Student: My starting design is an antibody Fv against a helix-turn-helix domain-containing protein.

The target is: MTTAIATAELLTVPEVMARLKLGRSTVYDLIRSRRLTSITIGRARRVPADSVRDFINHEIEEAA

The starting design is: VH: QVQLVQSGAEVKKPGASVKVSCKASGYTFNYGLLNWMRQAPGQGLEWMGWINLKNGATTYADKFQGRVTFTLDTSISTAYMELSRLRSDDTAVYYCARLISFISPKNYWGQGTLVTVSS VL: DVVMTQSPLSLPVTLGQPASISCRSSQSLLNDNGKNKLHWYLQKPGQSPQLLIYLASNRASGVPDRFSGSGSGTDFTLKISRVEAEDVGVYYCMQDLNLLITFGQGTKLEIK

Predicted complex (target, then binder):
């Protein structure tokens, strides 16, 4: 298996909340400001795991 | 370490447009929200909107919708605010700022750009 | 729109005395992470605004401990335990609950 594109791992909003330890409204604010990427599959909103990782890395760099 | 350096003062006539630049010193714009505010002489701060520095997505305050445009030139770490159809009550100091980020309490304000609109 | 109302708008204070500034919002600023999305800024004469207090009660880096913030929901207070000459300027509360920022009108602090 080649490096599957990491963007293939898609998280639900509750999974993002758990990873970031954030409330739902805060996660939606990140989505609305496009600091997290999201897509809609049917009625379900999904967030690529890479988007969450990139967000964390950028926030850590800014805090440093 | 990080600085936001804005373009110099401008004098404009009513009906003209102005374009204010905001350049990051010390790093490249690639993440976060850059906010624009203004402050008329002797008045309070007024938020105009933000631009997402990664992808250029924008939100404008209702008051400025249709007259203001935020853009980026990421190759020179510079953001722009253009305000059109200027009126005398657009006379203000205009600021760019990185406000409180989600994790970090650090914020950075440009030094301000005075725009004077007079006939 | 979230309306932010400050009082007083003008605050003459004797050096060394306490000062208190109130900020009231038209809706609760408490988000679902339990954080009050209310911040205080000081704009000294001729300068850009500077962050004093974030998330209602946390002092920003380099801010003296004579500054404190309190409150929750819709009512917030900034206190200065002993006013010093360098505290002169205009104080603003600011909310960022939903990415749409609004400022209070400002409170001009002056030494009388």
């Amino acid at each position: 298996m080649t490096t599957a594109i990491a963007t293939a791992e898609l998280l639900t909003v509750p999974e993002v909340m758990a990873r970031l330890k954030l409330g739902r409204s805060t996660v939606y604010d990140l989505i609305r400001s496009r600091r997290l990427t999201s897509i809609t599959i049917g009625r379900a909103r999904r967030v690529p795991a890479d988007s969450v990782r990139d967000f964390i890395n950028h926030e850590i760099e800014e805090a440093a | 370490q990080v600085q936001l350096v804005q373009s110099g003062a401008e004098v404009k006539k009513p009906g003209a447009s102005v374009k204010v630049s905001c350049k990051a010193s010390g790093y490249t714009f690639n993440y976060g929200l850059l906010n624009w505010m203004r402050q008329a002489p002797g008045q309070g701060l007024e938020w105009m909107g933000w631009i997402n520095l990664k992808n250029g997505a924008t939100t404008y305050a209702d008051k400025f919708q249709g007259r203001v445009t935020f853009t980026l030139d990421t190759s020179i770490s510079t953001a722009y605010m253009e305000l059109s159809r200027l009126r005398s009550d657009d006379t203000a100091v205009y600021y760019c700022a990185r406000l409180i980020s989600f994790i970090s309490p650090k914020n950075y304000w440009g030094q301000g750009t005075l725009v004077t609109v007079s006939s | 729109d979230v309306v932010m109302t400050q009082s007083p708008l003008s605050l003459p204070v004797t050096l060394g005395q306490p000062a208190s500034i109130s900020c009231r919002s038209s809706q609760s600023l408490l988000n679902d992470n339990g954080k009050n999305k209310l911040h205080w800024y000081l704009q000294k004469p001729g300068q850009s605004p500077q962050l004093l207090i974030y998330l209602a009660s946390n002092r920003a880096s380099g801010v003296p401990d004579r500054f404190s913030g309190s409150g929750s929901g819709t009512d917030f207070t900034l206190k200065i335990s002993r006013v010093e000459a360098e505290d002169v300027g205009v104080y603003y509360c600011m909310q960022d609950l939903n990415l749409l920022i609004t400022f209070g009108q400002g409170t001009k602090l002056e030494i009388k």

How does it sit?

Tutor: All structures and binding effects here are computed, not measured. Numbering is sequential along each chain, with no antibody scheme applied.

Heavy-chain Tyr31 and the CDR-H3 loop meet the target's last helix around Phe55, Glu59 and Glu62. Heavy-chain Leu33, Trp50 and Asn52 gather at target Ser33. Light-chain Asp32 and Asn33 hold target Leu22 through Thr26, while light-chain Leu99 rests against target Asp29 and Arg32.

Student: Light-chain Asn98, in CDR-L3, grazes target Asp29 and Arg32. Is the N98G variant worth synthesizing for tighter binding?

Tutor: Likely yes, by the prediction, so it becomes the incumbent, the design to beat. Gly98 only brushes Asp29, but heavy-chain Ser104 now touches target Glu62 and hydrogen-bonds to its backbone. Removing the side chain may let neighbouring loops settle closer.

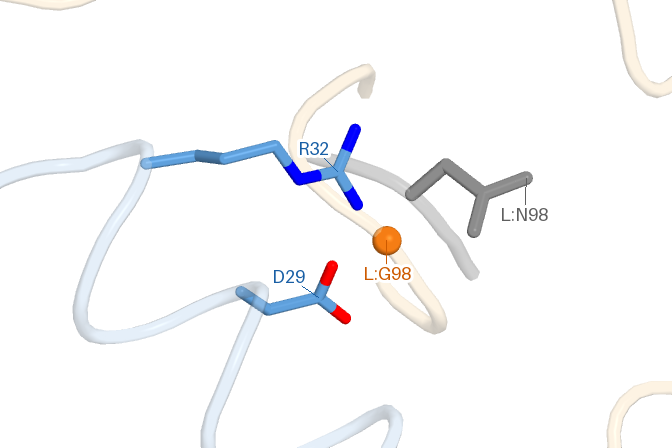
Light-chain N98G beside target Asp29 and Arg32, with the old side chain gray, the new residue orange and target residues blue. Each close-up shows one of several predicted models, with close polar atoms joined by dashes; only those that persist from model to model count as bonds in the text.

Student: Heavy-chain Asn55, in CDR-H2, touches target Arg34 and hydrogen-bonds to its backbone. Heavy-chain Ile103 lies against target Glu59, bonding to it through its own backbone. Is binding diminished with N55Y and I103L?

Tutor: No, predicted binding is enhanced, and both carry forward. Tyr55 trades the hydrogen bond for contact with target Arg34 and Thr37, while heavy-chain Ala57 leaves Arg34. Leu103 keeps the Glu59 interactions. The broad ring may suit this surface, though either substitution could be responsible.

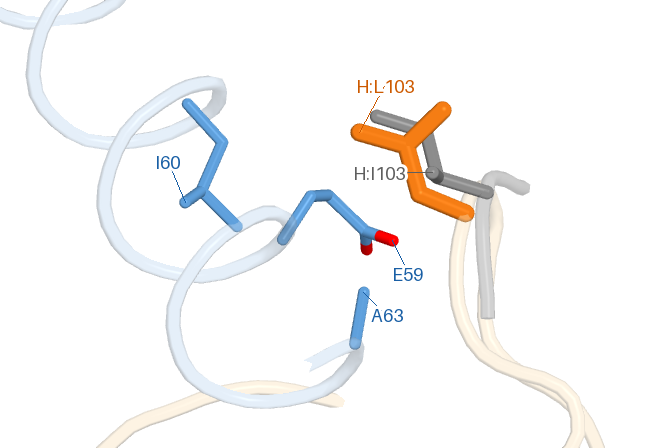
Heavy-chain I103L with target Glu59, Ile60 and Ala63.

Student: Heavy-chain Tyr31 lies along target Phe55, His58, Glu59 and Glu62, hydrogen-bonding to Glu59. Heavy-chain Lys106 touches Glu62 and bonds to target Ala64's backbone. Does Y31T with K106V bind more strongly than the incumbent?

Tutor: No, it is predicted to be far weaker, with no reliable placement on the target. Both replacements are probably too short to preserve those contacts, but their effects cannot be separated.

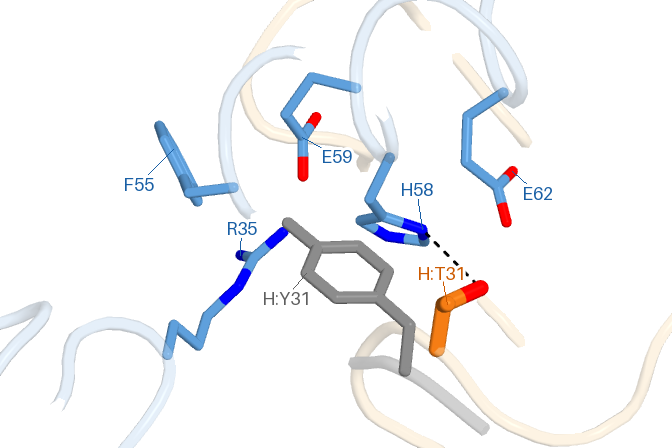
Heavy-chain Y31T with target Phe55, His58, Glu59 and Glu62.

Student: Heavy-chain Phe102, in CDR-H3, nestles against target Leu22, Thr26 and Phe55, its backbone bonding to Glu59. Is the F102L variant a weaker or stronger partner?

Tutor: Apparently neither, as modelled, so the incumbent stays. Leu102 meets target Thr26, Leu30 and Phe55 and keeps the backbone bond. Heavy-chain Tyr31 exchanges target Glu59 for Arg35, and heavy-chain Tyr27 loses its bond to target Glu62. This largely hydrophobic patch seems not to require a ring.

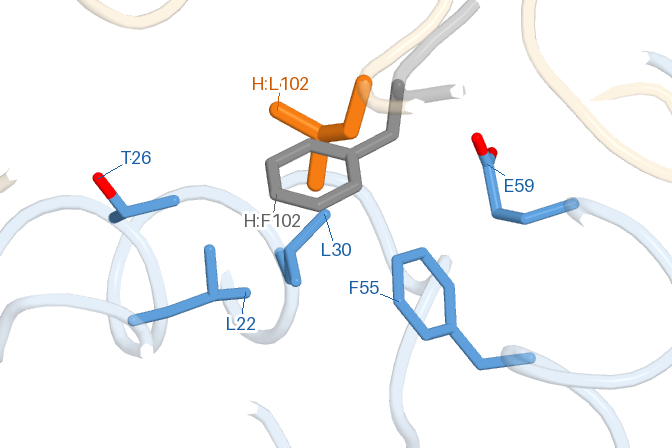
Heavy-chain F102L among target Leu22, Thr26, Leu30 and Phe55.

Student: Heavy-chain Phe102 occupies that patch, and light-chain Gly98 skims target Asp29. Explain what F102Y with G98H does to binding.

Tutor: It severely impairs predicted binding, leaving no trustworthy pose. Tyrosine may bury an unpartnered hydroxyl, or histidine may crowd the space glycine leaves. Neither is kept.

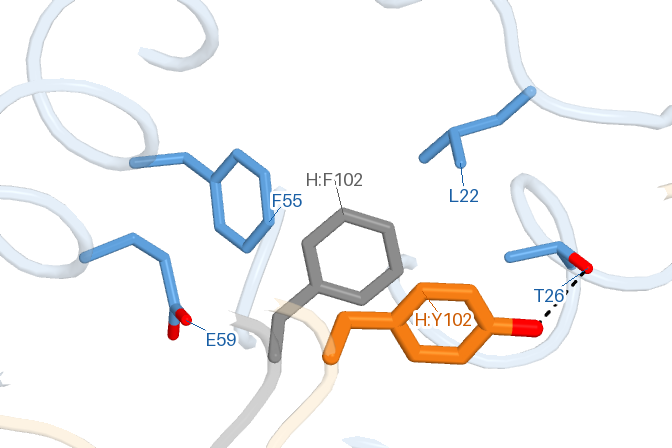
Heavy-chain F102Y with target Leu22, Thr26, Phe55 and Glu59.

Student: Heavy-chain Ser101 hydrogen-bonds to target Glu59, and light-chain Leu99 leans on target Asp29 and Arg32. Does S101H with L99R hurt binding?

Tutor: Yes, it is expected to hurt badly, and the complex becomes uncertain. Histidine could be too bulky beside Glu59, and arginine could be repelled by Arg32 despite the nearby aspartate.

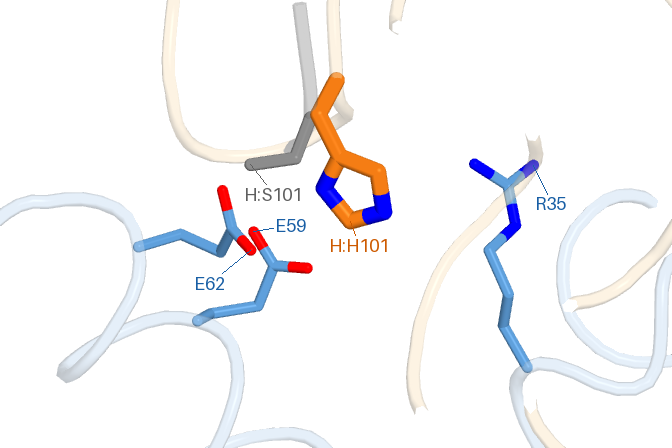
Heavy-chain S101H near target Arg35, Glu59 and Glu62.

Student: In CDR-L1, light-chain Asp32 touches target Gly23 and hydrogen-bonds to the Arg24 and Ser25 backbone and the Ser25 and Thr26 side chains. Light-chain Asn33 touches target Leu22. Is D32N with N33D worth making?

Tutor: No, it is predicted to bind far worse, with no dependable arrangement. Asp32 sits at the start of a target helix, where exposed backbone amides welcome negative charge. The swap preserves net charge, so the charge's exact position probably matters.

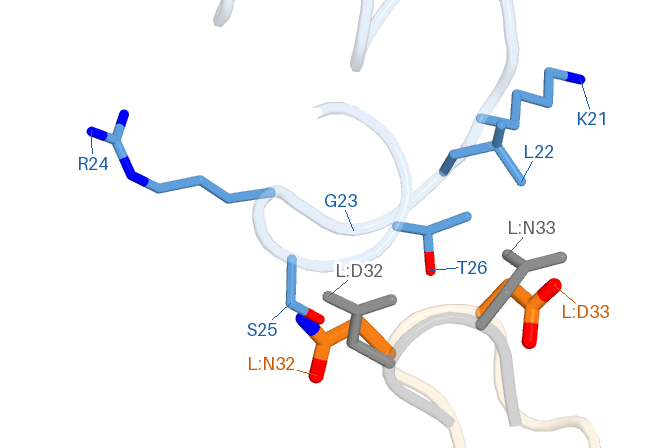
Light-chain D32N and N33D beside target Lys21 through Thr26.

Student: Heavy-chain Ser101 bonds to target Glu59, and neighbouring Phe102 fills the hydrophobic patch. Is binding diminished with S101G and F102L?

Tutor: No, computed binding is undiminished, though no better, so the incumbent stands. Gly101 hardly reaches Glu59, and Leu102 sits as it does alone. Heavy-chain Tyr31 leaves target Glu59 and Glu62 for Arg35, bonding to its backbone. The serine's hydrogen bond appears dispensable.

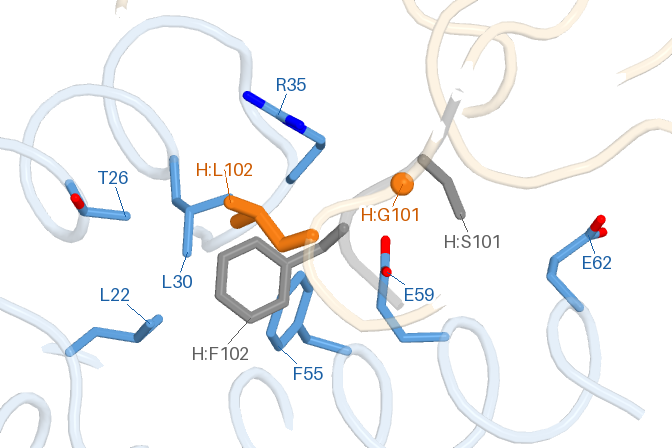
Heavy-chain S101G and F102L with target Thr26, Leu30, Phe55 and Glu59.

Student: Heavy-chain Ile100, also in CDR-H3, has no steady hold on the target, whereas Phe102 touches target Leu22, Thr26 and Phe55. Is I100R with F102L a stronger binder than the incumbent?

Tutor: Yes, stronger in the prediction, and both are kept. Leu102 touches Leu22 and Phe55 and retains its backbone bond to Glu59. Since F102L alone is neutral, I100R probably supplies the gain. Yet Arg100 makes no lasting target contact, so the contacts do not explain it.

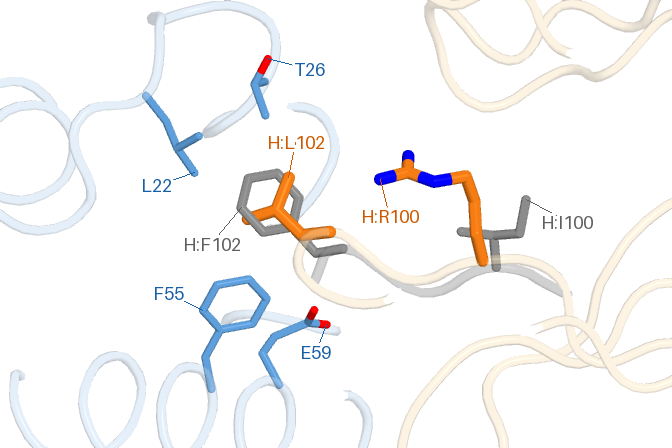
Heavy-chain I100R and F102L with target Leu22, Thr26, Phe55 and Glu59.

Student: Light-chain Leu100, in CDR-L3, also lacks consistent target contact. Is the L100R variant a weaker or stronger partner?

Tutor: Stronger, it appears from the modelling, and it becomes the incumbent. This arginine finds no stable partner on the target either. Longer-range electrostatics or altered loop support could contribute, but that is conjecture.

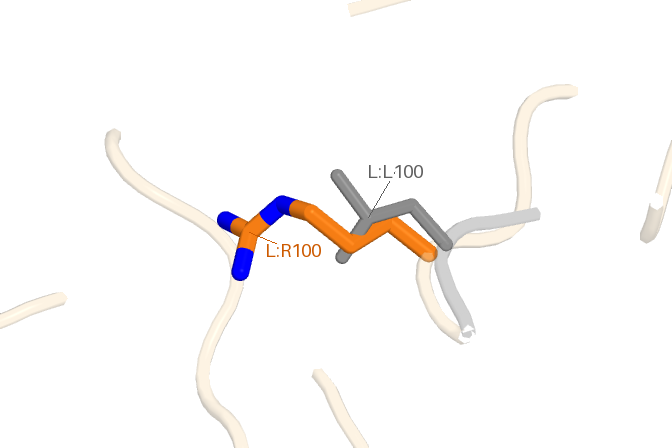
Light-chain L100R, with no target residue close enough to be drawn.

Student: Heavy-chain Leu33, in CDR-H1, rests against target Ser33 and Arg35, while heavy-chain Tyr55 now only grazes target Arg34 and Thr37. Explain what L33S with Y55T does.

Tutor: It greatly impairs predicted binding, and no convincing pose emerges. Smaller polar side chains may leave this stretch of the target poorly covered, though neither can be blamed individually.

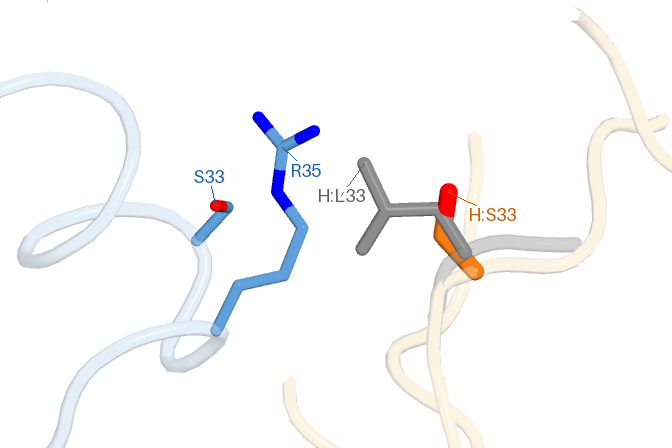
Heavy-chain L33S, laid onto the earlier design's pose, with target Ser33 and Arg35.

Student: Heavy-chain Trp50, in CDR-H2, contacts target Ser33, and light-chain Asp32 caps the target helix at Arg24 through Thr26. Does W50D with D32R hurt binding?

Tutor: Yes, it hurts modelled binding, and the antibody sits differently. Asp50 has no persistent target contact, and light-chain Arg32 lies against target Ile39. Losing the large ring, the acidic cap or both probably unseats the original arrangement.

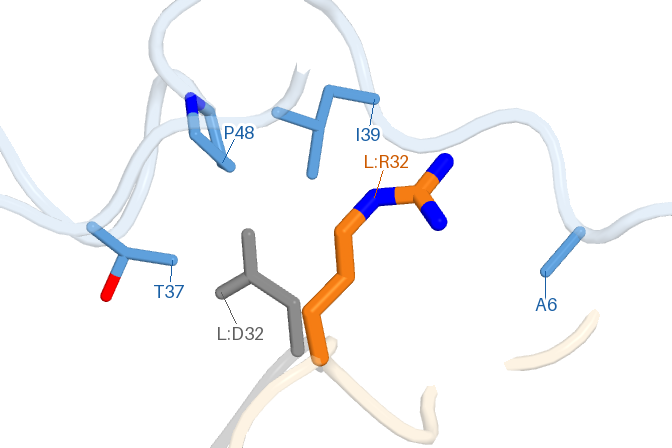
Light-chain D32R, with the old binder laid onto the new pose, near target Ala6, Thr37, Ile39 and Pro48.

Student: Heavy-chain Tyr31 spans target Arg35, Phe55, His58, Glu59 and Glu62. Both it and heavy-chain Ser101 hydrogen-bond to Glu59. Is Y31F with S101G worth synthesizing for tighter binding?

Tutor: Probably not; predicted binding looks unchanged, so neither is kept. Phe31 retains His58 and Glu62, and Gly101 just brushes Glu59. Both hydroxyls appear expendable, suggesting that the ring matters more at position 31.

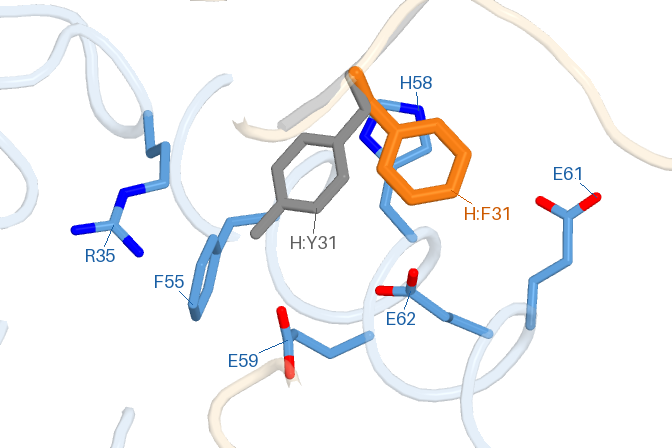
Heavy-chain Y31F with target Arg35, Phe55, His58, Glu59 and Glu62.

Student: Heavy-chain Asn30 lightly touches target His58, as heavy-chain Tyr55 does target Arg34 and Thr37. Is binding diminished with N30S and Y55N?

Tutor: Yes, the prediction has it diminished. Ser30 still grazes His58, and Asn55 regains its bond to the Arg34 backbone. Together with the earlier N55Y variant, this hints that tyrosine is worth more than that bond, although neither comparison isolates it.

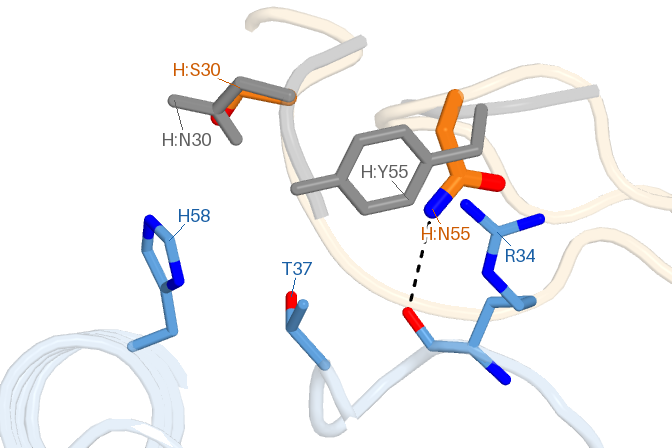
Heavy-chain N30S and Y55N with target Arg34, Thr37 and His58.

Student: Heavy-chain Lys106, in CDR-H3, hydrogen-bonds to the backbone of target Ala64. Is the K106E variant a stronger binder than the incumbent?

Tutor: No, it is computed to be far weaker and cannot be placed with confidence. Ala64 ends the target chain shown, close to Glu62. Lysine suits that acidic neighbourhood, whereas glutamate probably loses the bond and is repelled.

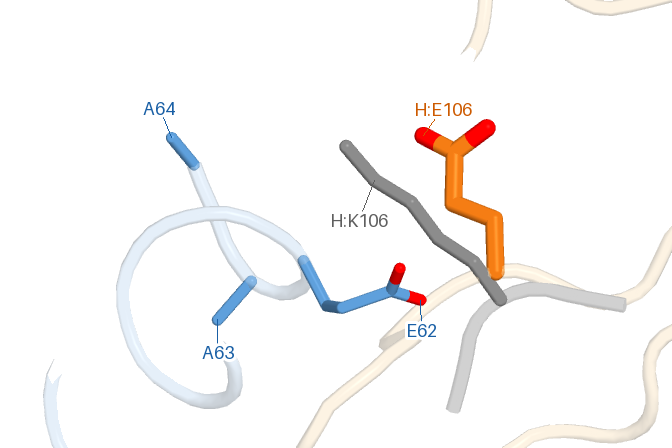
Heavy-chain K106E, laid onto the earlier design's pose, with target Glu62, Ala63 and Ala64.

Student: Heavy-chain Asn52 bonds to target Ser33's backbone, and light-chain Leu99 covers target Asp29, Arg32 and Ser33. Does N52P with L99A make a weaker or stronger partner?

Tutor: Much weaker, it appears from the prediction, with no credible pose. Proline cannot donate a hydrogen bond and may distort CDR-H2, while alanine offers less surface. Either could account for the loss.

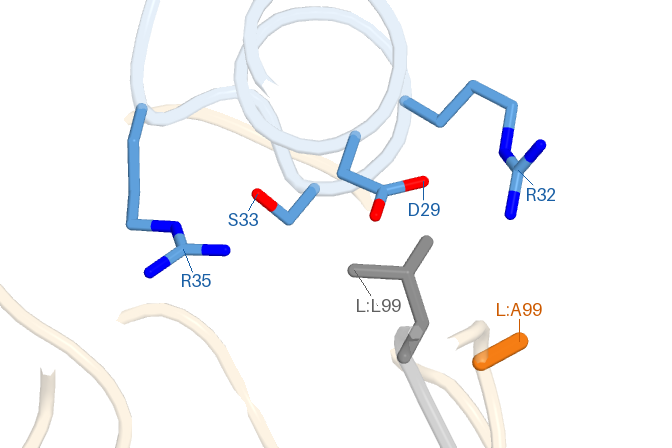
Light-chain L99A, laid onto the earlier design's pose, with target Asp29, Arg32, Ser33 and Arg35.

Student: Which design ranks best overall?

Tutor: The one carrying heavy-chain N55Y, I100R, F102L and I103L with light-chain N98G and L100R. It is predicted to bind far better than the start, with a confidently modelled interface.

Its sequence is: VH: QVQLVQSGAEVKKPGASVKVSCKASGYTFNYGLLNWMRQAPGQGLEWMGWINLKYGATTYADKFQGRVTFTLDTSISTAYMELSRLRSDDTAVYYCARLRSLLSPKNYWGQGTLVTVSS VL: DVVMTQSPLSLPVTLGQPASISCRSSQSLLNDNGKNKLHWYLQKPGQSPQLLIYLASNRASGVPDRFSGSGSGTDFTLKISRVEAEDVGVYYCMQDLGLRITFGQGTKLEIK

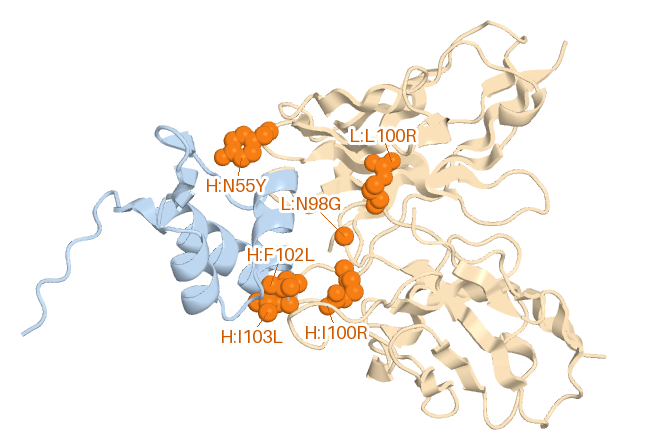
The whole final complex, with the target pale blue, the binder pale orange and side chains that differ from the start as orange spheres.

Student: What does this target want from a binder?

Tutor: At the target's acidic end, the predictions favor positive charge: heavy-chain Lys106 by Ala64, and heavy-chain Arg98 in a salt bridge with Glu62. They favor an aromatic ring at heavy-chain 31, leucine or phenylalanine at heavy-chain 102 against target Phe55, and backbone bonds from heavy-chain 102 and 103 to target Glu59. Small residues suit heavy-chain 101 and light-chain 98, and arginine is favored at position 100 of both chains, for unclear reasons.

On evidence from paired substitutions, they also favor light-chain Asp32 and Asn33 at the helix start. Around target Ser33 and Arg34, they prefer substantial hydrophobic or aromatic side chains at heavy-chain 33, 50 and 55 and light-chain 99, plus hydrogen bonding from heavy-chain Asn52.

The clearest thing to avoid is negative charge at heavy-chain 106. More tentatively, the predictions argue against moving the light-chain aspartate, shrinking the large side chains at heavy-chain 31 and around target Ser33, or crowding the small positions.